A binder at this site on a Flavobacteriaceae thioesterase faces a mixed chemical problem. A strand offers backbone hydrogen bonds, aromatic rings lie between that strand and a neighboring helix, and charges of both signs surround them. Any polar group the binder covers gives up water and needs a partner in return.

Target sequence: MEFFEFKHTVISSEIDYLNHVNNVVYLEWVQRAADKHWSFLTRNEKDFPYMWFIIRHEIDYLQQAVLGDVVTIRTWVGKTAGVKSVRHVHILKEEKVLAKAETTFCLLDKKGRRPARITESVLNLLNPVK

Starting minibinder, 80 residues: MSSLDRGRPLVPLLAIEEDGEITLYAYDPEEGALYEIIRDPDGELFIYKYSRKRFPRVKRRIRRLAREYGVEPYGLEAVR

Structure prediction before any mutation:
């Protein structure tokens, strides 16, 4: 299965008063994963004429993370059709999944700021997992 | 879990450095997985695992980069 990942060490600013990672921080990690992966996929593109707009986040919080945990943030592109693409993110500690996210993106034309159909060239960049 | 997380040896195919960024292409023959591993100038590590359908295109990229840097890629013929 194709994926993009990086590690992150939990820092004190990410911990709430219950001594666990704040749930909003998981969303920040999800958004960082999306940004880094897309930057990687488009690293050889000049003046890419589209942008992505977030329609929906769905996050399952399965286990807690604490200060000093080293987590793996793993992402891949899933179901992609029409103007929409679903991104998956897993937050892992070793082999345990701490959180799972699905983000639905809509492709927009930068100039018109209108939904744009995902062309074959965009699909080849995304390389969706079936 | 990635092959790097399991500590399993990967076959290095090509390593290049440009503008403080290090890129390693590596192959896990047991899993049949092709990786692109990047250390950015700040030392952060990113790992991309390619699907098999991408292997022909990535192998062509590896050969092109190897020619550009004047080196021979190692073990590329074993990537399937």
């Amino acid at each position: 299965m194709e994926f993009f990942e990086f590690k992150h060490t939990v820092i004190s600013s990410e911990i709430d008063y219950l001594n666990h990672v704040n749930n909003v921080v998981y969303l920040e990690w999800v958004q960082r994963a999306a940004d880094k992966h897309w930057s990687f996929l488009t690293r050889n593109e000049k003046d890419f004429p589209y942008m992505w707009f977030i329609i929906r986040h769905e996050i399952d919080y399965l286990q807690q993370a604490v200060l000093g945990d080293v987590v793996t943030i793993r992402t891949w592109v899933g179901k992609t059709a029409g103007v929409k693409s679903v991104r998956h993110v897993h937050i892992l500690k070793e082999e345990k999944v701490l959180a799972k996210a699905e983000t639905t993106f809509c492709l927009l034309d930068k100039k018109g700021r209108r939904p744009a159909r995902i062309t074959e060239s965009v699909l080849n960049l995304l390389n969706p997992v079936k | 879990m990635s092959s790097l997380d399991r500590g399993r040896p990967l076959v290095p195919l090509l390593a290049i450095e440009e503008d403080g960024e290090i890129t390693l292409y590596a192959y896990d023959p047991e899993e049949g997985a092709l990786y692109e591993i990047i250390r950015d100038p700040d030392g952060e590590l990113f790992i991309y695992k390619y699907s098999r359908k991408r292997f022909p295109r990535v192998k062509r990229r590896i050969r092109r980069l190897a020619r550009e840097y004047g080196v021979e890629p190692y073990g590329l013929e074993a990537v399937r």

All structures and changes in binding described here come from computation, with nothing measured at the bench. Each mutant is compared with the parent sequence, meaning the best design up to that point.

Problem: What does I38V+L45Y do to binding?

Solution: The mutant is predicted to bind worse, so the parent sequence stays. Ile38, on the binder's third strand, rests against target Phe40, and the shorter valine loses that contact. Tyr45, on the fourth strand, only grazes the target, as leucine does. The salt bridge from binder Glu44 to target Arg32 also disappears, and neither mutation can be blamed alone.

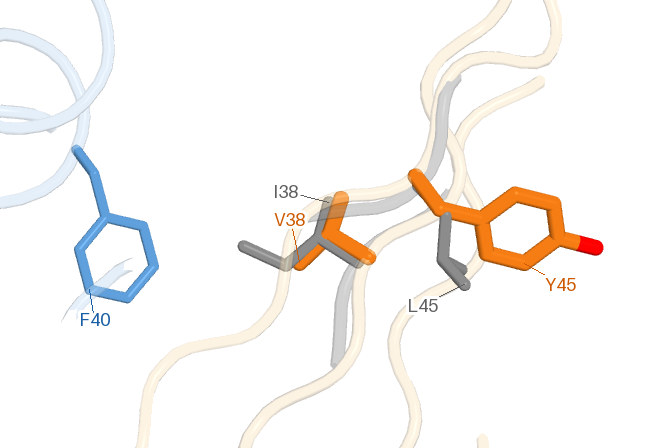
I38V and L45Y with target Phe40, showing old side chains in gray, new ones in orange and target residues in blue. The close-ups each come from a single predicted structure, whose polar contacts are dashed; some don't hold up in repeat predictions, and the text doesn't count them.

Problem: How does Y35A+I38M+Y48K fare?

Solution: It is predicted to destabilize the complex greatly and is dropped. In the parent sequence, fourth-strand Tyr48 hydrogen-bonds to target Glu2 and nestles among Phe3, Phe4, His37, Phe40 and Leu41. A charged lysine probably suits that largely nonpolar patch poorly. Binder Ile38 shares target Phe40, while Tyr35 has no lasting contact. The mutant cannot be placed reliably, so its own contacts are unknown.

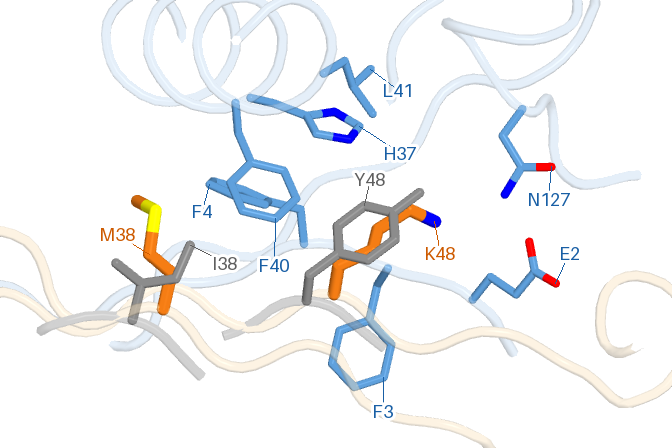
Y48K and I38M with target Glu2, Phe3, Phe4, His37, Phe40 and Leu41.

Problem: What follows from M1D+K49G+K53W?

Solution: Much worse binding is predicted, and the parent sequence stands. Binder Lys49 both pairs its backbone with target Phe3 and lies against that residue. Glycine keeps only the backbone bond, and its flexibility may loosen the strand. Binder Asp1 loses methionine's contacts with target Glu94 and Glu95, and Trp53 loses lysine's hydrogen bond to target Asn127. Any of these could contribute.

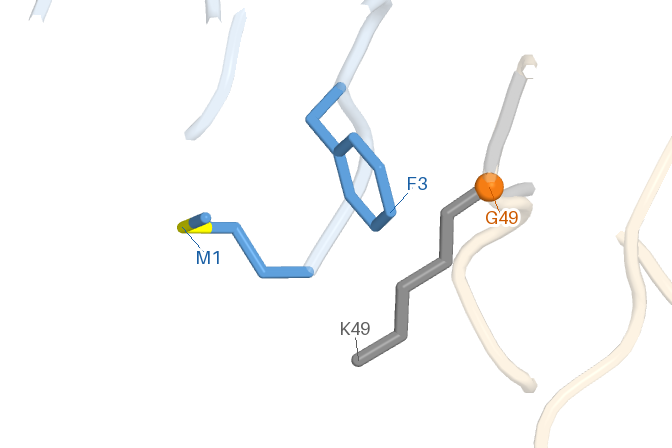
K49G with target Met1 and Phe3.

Problem: How does E44K+R54W+R61V compare with the parent sequence?

Solution: This mutant is predicted to bind far worse and is discarded. With no trustworthy model of its complex, only the old contacts offer clues. Binder Glu44 pairs with target Arg32, which lysine would be expected to repel. In the binder's first helix, Arg54 hydrogen-bonds to the backbone of target Asn124. Removing binder Arg61 from beside the like-charged target Arg43 evidently does not compensate.

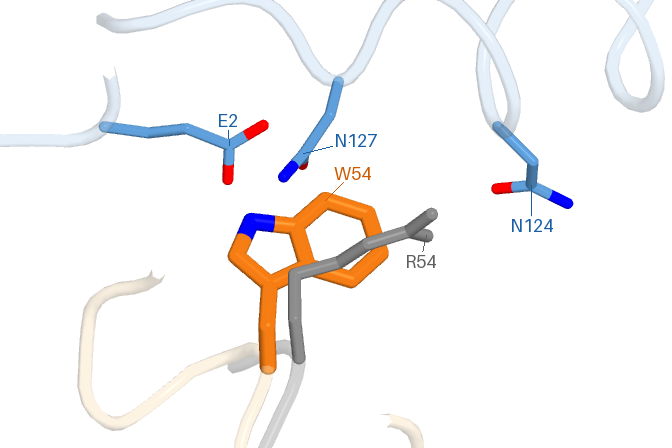
R54W, overlaid on the parent's pose, with target Glu2, Asn124 and Asn127.

Problem: What does S51D+K53R+R54S do to binding?

Solution: The mutant is predicted to bind better and becomes the parent sequence. Binder positions 53 and 54 give up hydrogen bonds to target Asn127 and Asn124, and the small Ser54 bonds to target Glu2 instead. In the preceding loop, Asp51 keeps a backbone bond to that glutamate and presses against it, despite their like charges. The contacts do not clearly explain the gain.

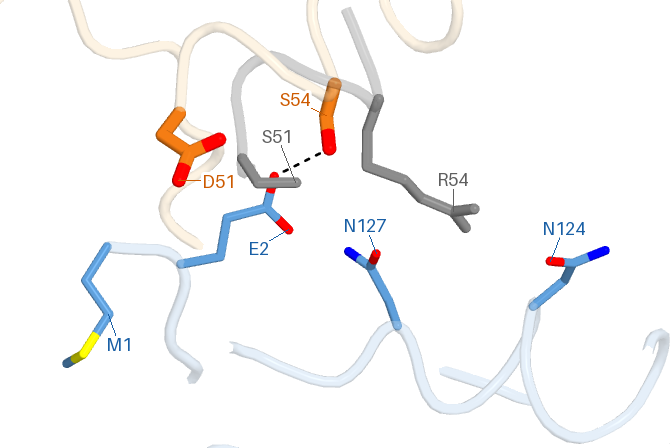
S51D and R54S with target Met1, Glu2, Asn124 and Asn127.

Problem: What is the effect of D51A+S54R+G75D?

Solution: Predicted binding is essentially unchanged, so the parent sequence is retained. Binder Ala51 keeps the backbone bond and packing with target Glu2, without the charge conflict. Arg54 trades serine's bond to Glu2 for one to target Asn127, and binder position 75 makes no stable contact either way. Asp51 and Ser54 therefore seem replaceable, at least together.

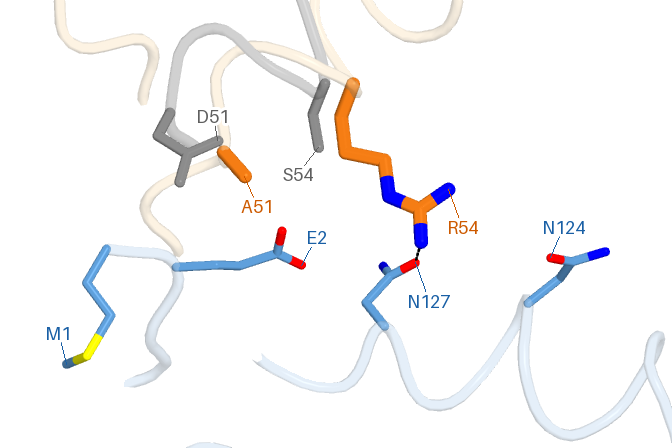
S54R and D51A with target Met1, Glu2, Asn124 and Asn127.

Problem: How does E36R+E44M+Y48F fare?

Solution: A large destabilization of the complex is predicted, and the mutant is set aside. Binder Glu36 and Glu44 form salt bridges with target Arg43 and Arg32, which neither arginine nor methionine can reproduce. Phe48 keeps a ring but lacks the hydroxyl that bonds to target Glu2. Losing these polar links together may be the cause, though the mutant's placement is too uncertain to tell.

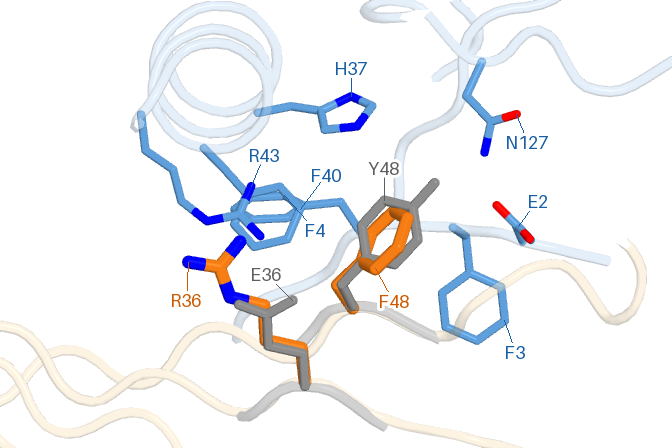
Y48F and E36R, overlaid on the parent's pose, with target Glu2, Phe4, His37, Phe40 and Arg43.

Problem: What follows from E18D+I38L?

Solution: The mutant is predicted to bind about equally well and is not adopted. Binder position 18, on the first strand, has no consistent target partner. Leu38 still reaches target Phe40, suggesting that a hydrophobic side chain of isoleucine's size suffices. Binder Tyr48 loses its contacts with target Glu2 and Phe3 at no apparent cost.

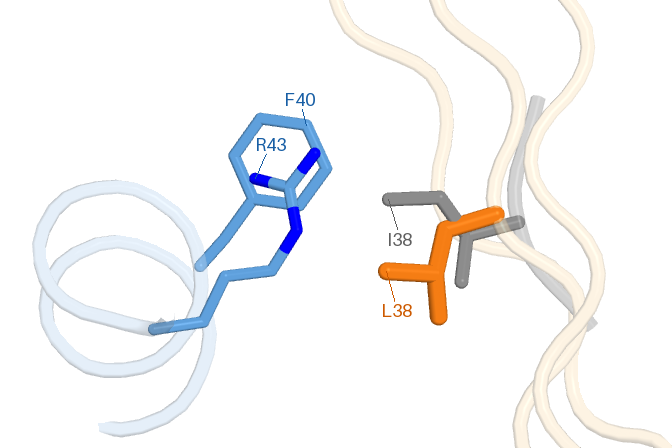
I38L with target Phe40 and Arg43.

Problem: What does M1K+E44Y do to the complex?

Solution: The pair is predicted to destabilize it, leaving the parent sequence in place. At the binder's N-terminus, Lys1 touches target Glu95 where methionine touches Glu94. Binder Tyr44 finds no steady partner, so the salt bridge to target Arg32 goes unreplaced. That loss seems the likelier cause, although the mutations are not tested separately.

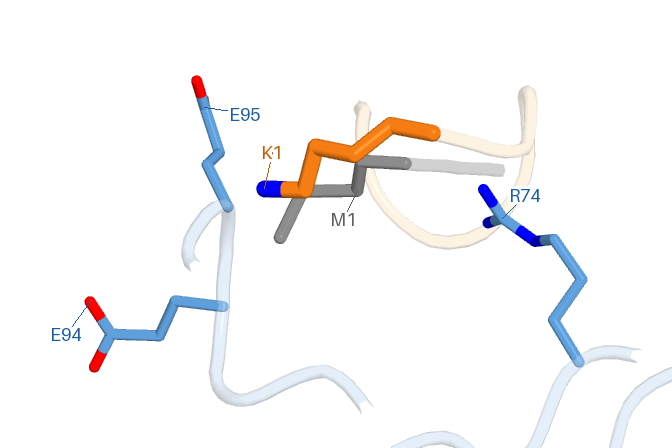
M1K with target Arg74, Glu94 and Glu95.

Problem: How does L45E+R53N compare with the parent sequence?

Solution: It is predicted to bind much worse and is rejected. Binder Glu45 brushes target Glu5 and Phe6 just as leucine does, while Asn53 loses arginine's faint contacts with target Glu2 and Pro128. Such small changes do not explain so large an effect. Glutamate may be repelled by target Glu5, or may support the binder's strand less well.

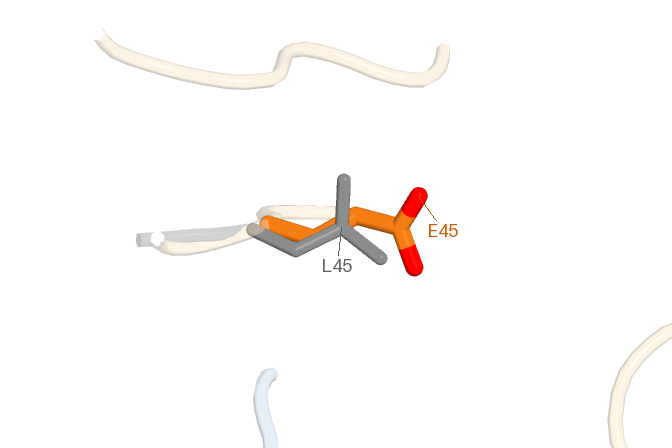
L45E, with no target residue near enough to be drawn.

Problem: What is the effect of D5Q+D51H?

Solution: Worse binding is predicted, and neither mutation is kept. Asp5, in the binder's opening loop, forms a salt bridge with target Lys7 while lying near Glu5. Neutral glutamine removes both attraction and repulsion. Binder His51 still leans on target Glu2, but the backbone bond is gone, as is the bond from binder Ser54. The bulkier ring may disturb this local arrangement.

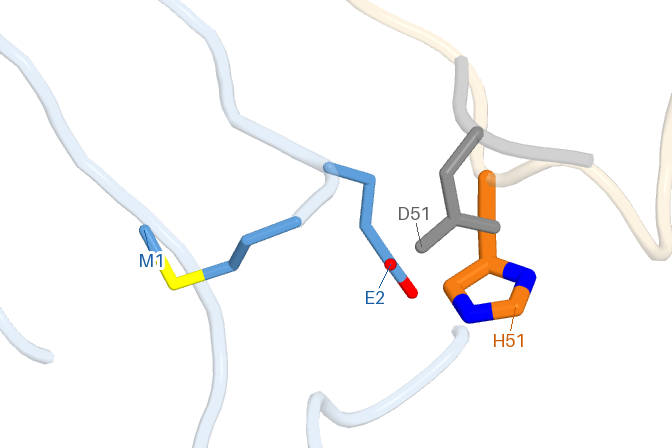
D51H with target Met1 and Glu2.

Problem: How does R6V+D40K+F46S fare?

Solution: These mutations are predicted to destabilize the complex severely and are dropped. Phe46, on the binder's fourth strand, spans target Phe4, Phe6 and Lys36, whereas serine reaches only Phe4. Binder positions 6 and 40 lose merely glancing contacts, and Glu44 switches from target Arg32 to Lys36. The lost aromatic surface is a plausible main cause.

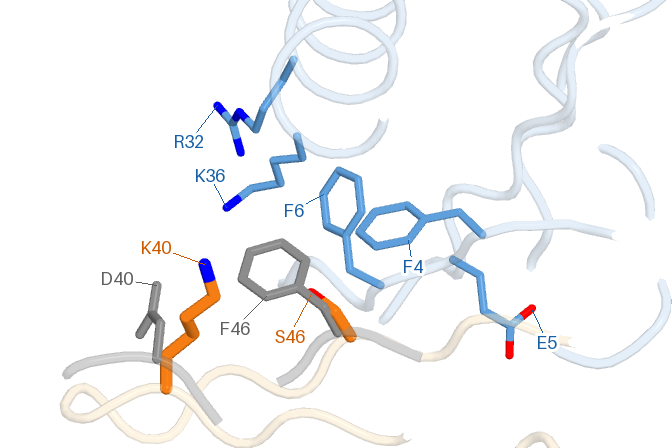
F46S and D40K with target Phe4, Phe6, Arg32 and Lys36.

Problem: What follows from E44F+L45G?

Solution: The mutant is predicted to bind far worse, so the parent sequence remains. Binder Phe44 gives up the salt bridge to target Arg32 and settles on Phe6 and Lys36, the very residues that binder Phe46 now loses. The new ring thus seems to displace existing packing. Gly45 still skims target Phe6 but may make the binder's strand too flexible.

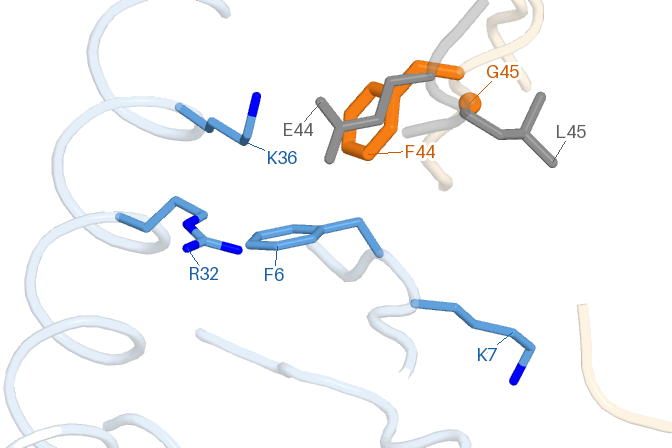
E44F and L45G with target Phe6, Lys7, Arg32 and Lys36.

Problem: What does R6Y+E44K+K49E do to the complex?

Solution: It is predicted to destabilize it strongly and is not carried forward. No dependable bound arrangement emerges. In the parent sequence, Arg6 only grazes target Glu95, Glu44 pairs with target Arg32, and Lys49 lies against target Phe3. The charge reversal at binder position 44 again looks unfavorable, and the one at 49 may add to the cost.

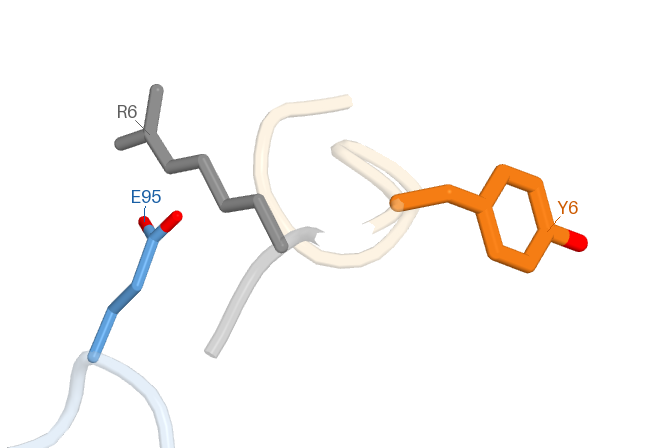
R6Y, overlaid on the parent's pose, with target Glu95.

Problem: What is the effect of S54G+R57G?

Solution: Binding is predicted to be much worse, and the parent sequence holds. Binder Gly54 has no hydroxyl to offer target Glu2, and Gly57 loses a light touch on target Asn127. The bonds from binder Asp51 to target Glu2 and from binder Glu44 to target Arg32 also vanish. Glycine tends to weaken helices, which could explain why the disturbance spreads.

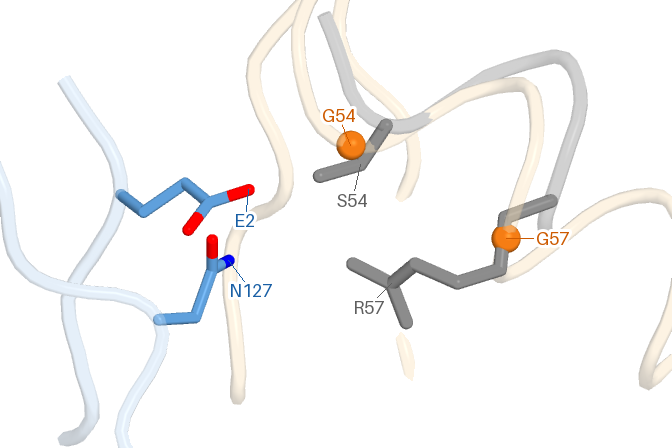
S54G and R57G with target Glu2 and Asn127.

Problem: How does L45I+Y48W fare?

Solution: The pair is predicted to stabilize the complex, and this mutant becomes the parent sequence. Binder Trp48 sits against target Phe4, His37 and Phe40, giving up tyrosine's contacts with Glu2 and Phe3. Binder Phe46 now reaches Phe40 too, and binder Glu21 replaces Glu36 as the partner of target Arg43. The broad indole may fit the aromatic patch better, while Ile45, still at the fringe, may favor the strand through its beta branching. Their contributions cannot be separated.

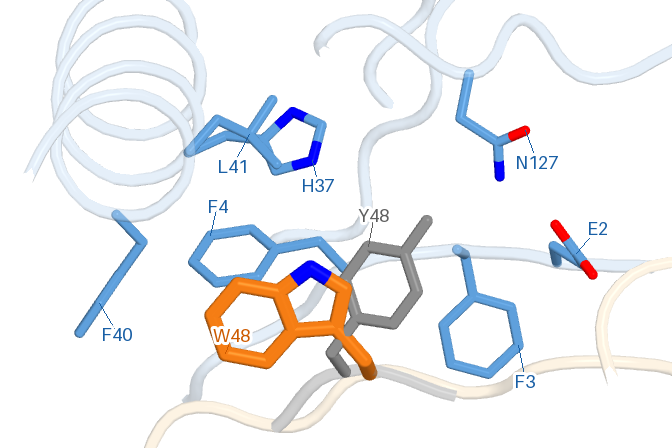
Y48W with target Glu2, Phe3, Phe4, His37 and Phe40.

Problem: What does E21D+K49R do to binding?

Solution: The mutant is predicted to bind worse and is set aside. Asp21, on the binder's second strand, is one methylene shorter than glutamate and loses the salt bridge to target Arg43, which binder Glu36 resumes. Arg49 retains the contacts with target Phe3 and adds a hydrogen bond to the backbone of target Met1. Reach at position 21 may matter, but the contacts leave the result unclear.

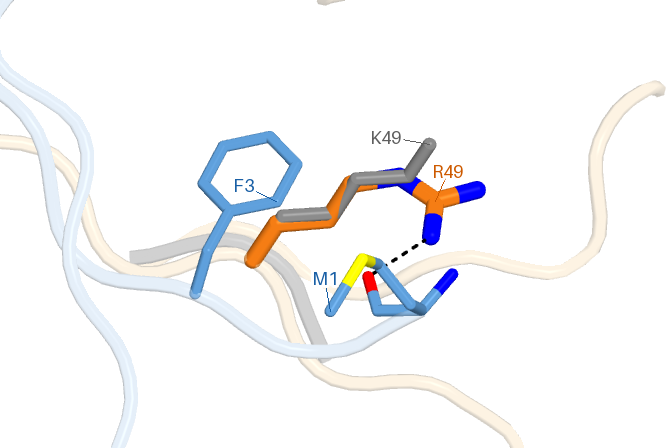
K49R with target Met1 and Phe3.

Problem: How does I38L+Y50R compare with the parent sequence?

Solution: Far worse binding is predicted, so it is not adopted. Binder Leu38 still meets target Phe40, and Arg50 adds a salt bridge to tyrosine's packing against target Glu2. However, binder Glu21 loses target Arg43, and binder Phe46 leaves Phe40. Since I38L is tolerated in an earlier parent sequence, suspicion falls on Y50R, though leucine may behave differently alongside Trp48.

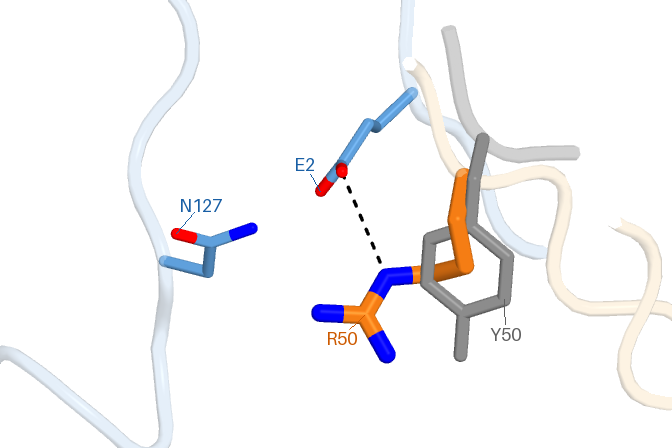
Y50R with target Glu2 and Asn127.

The best design overall carries L45I+Y48W+S51D+K53R+R54S and is predicted to bind better than the start, with a confidently modelled interface.

Final sequence: MSSLDRGRPLVPLLAIEEDGEITLYAYDPEEGALYEIIRDPDGEIFIWKYDRRSFPRVKRRIRRLAREYGVEPYGLEAVR

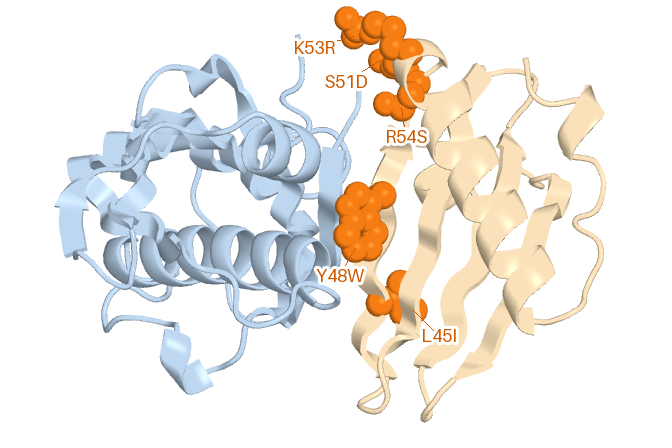
The whole final complex, with the target in pale blue, the binder in pale orange and side chains that differ from the start as orange spheres.

For this target, the predictions favor a binder strand whose backbone at positions 47 and 49 pairs with target Glu5 and Phe3. That strand carries large aromatic side chains, Phe46 and Trp48, which together cover target Phe4, Phe6, His37 and Phe40, helped by a hydrophobic residue of isoleucine's size at binder position 38.

Around this core, they favor binder acids facing target bases: Glu44 toward Arg32, Glu21 toward Arg43 and Asp5 toward Lys7. Every mutant that replaces Glu44 is predicted to bind worse, though each carries other mutations too. Near target Glu2, the preferred binder keeps Tyr50, a small residue at 51 and a hydrogen-bond donor at 54. The predictions argue against glycine in the binder's pairing strand or first helix, charge at 45 or 48, a small side chain at 46, and new contacts that come at the expense of the aromatic core.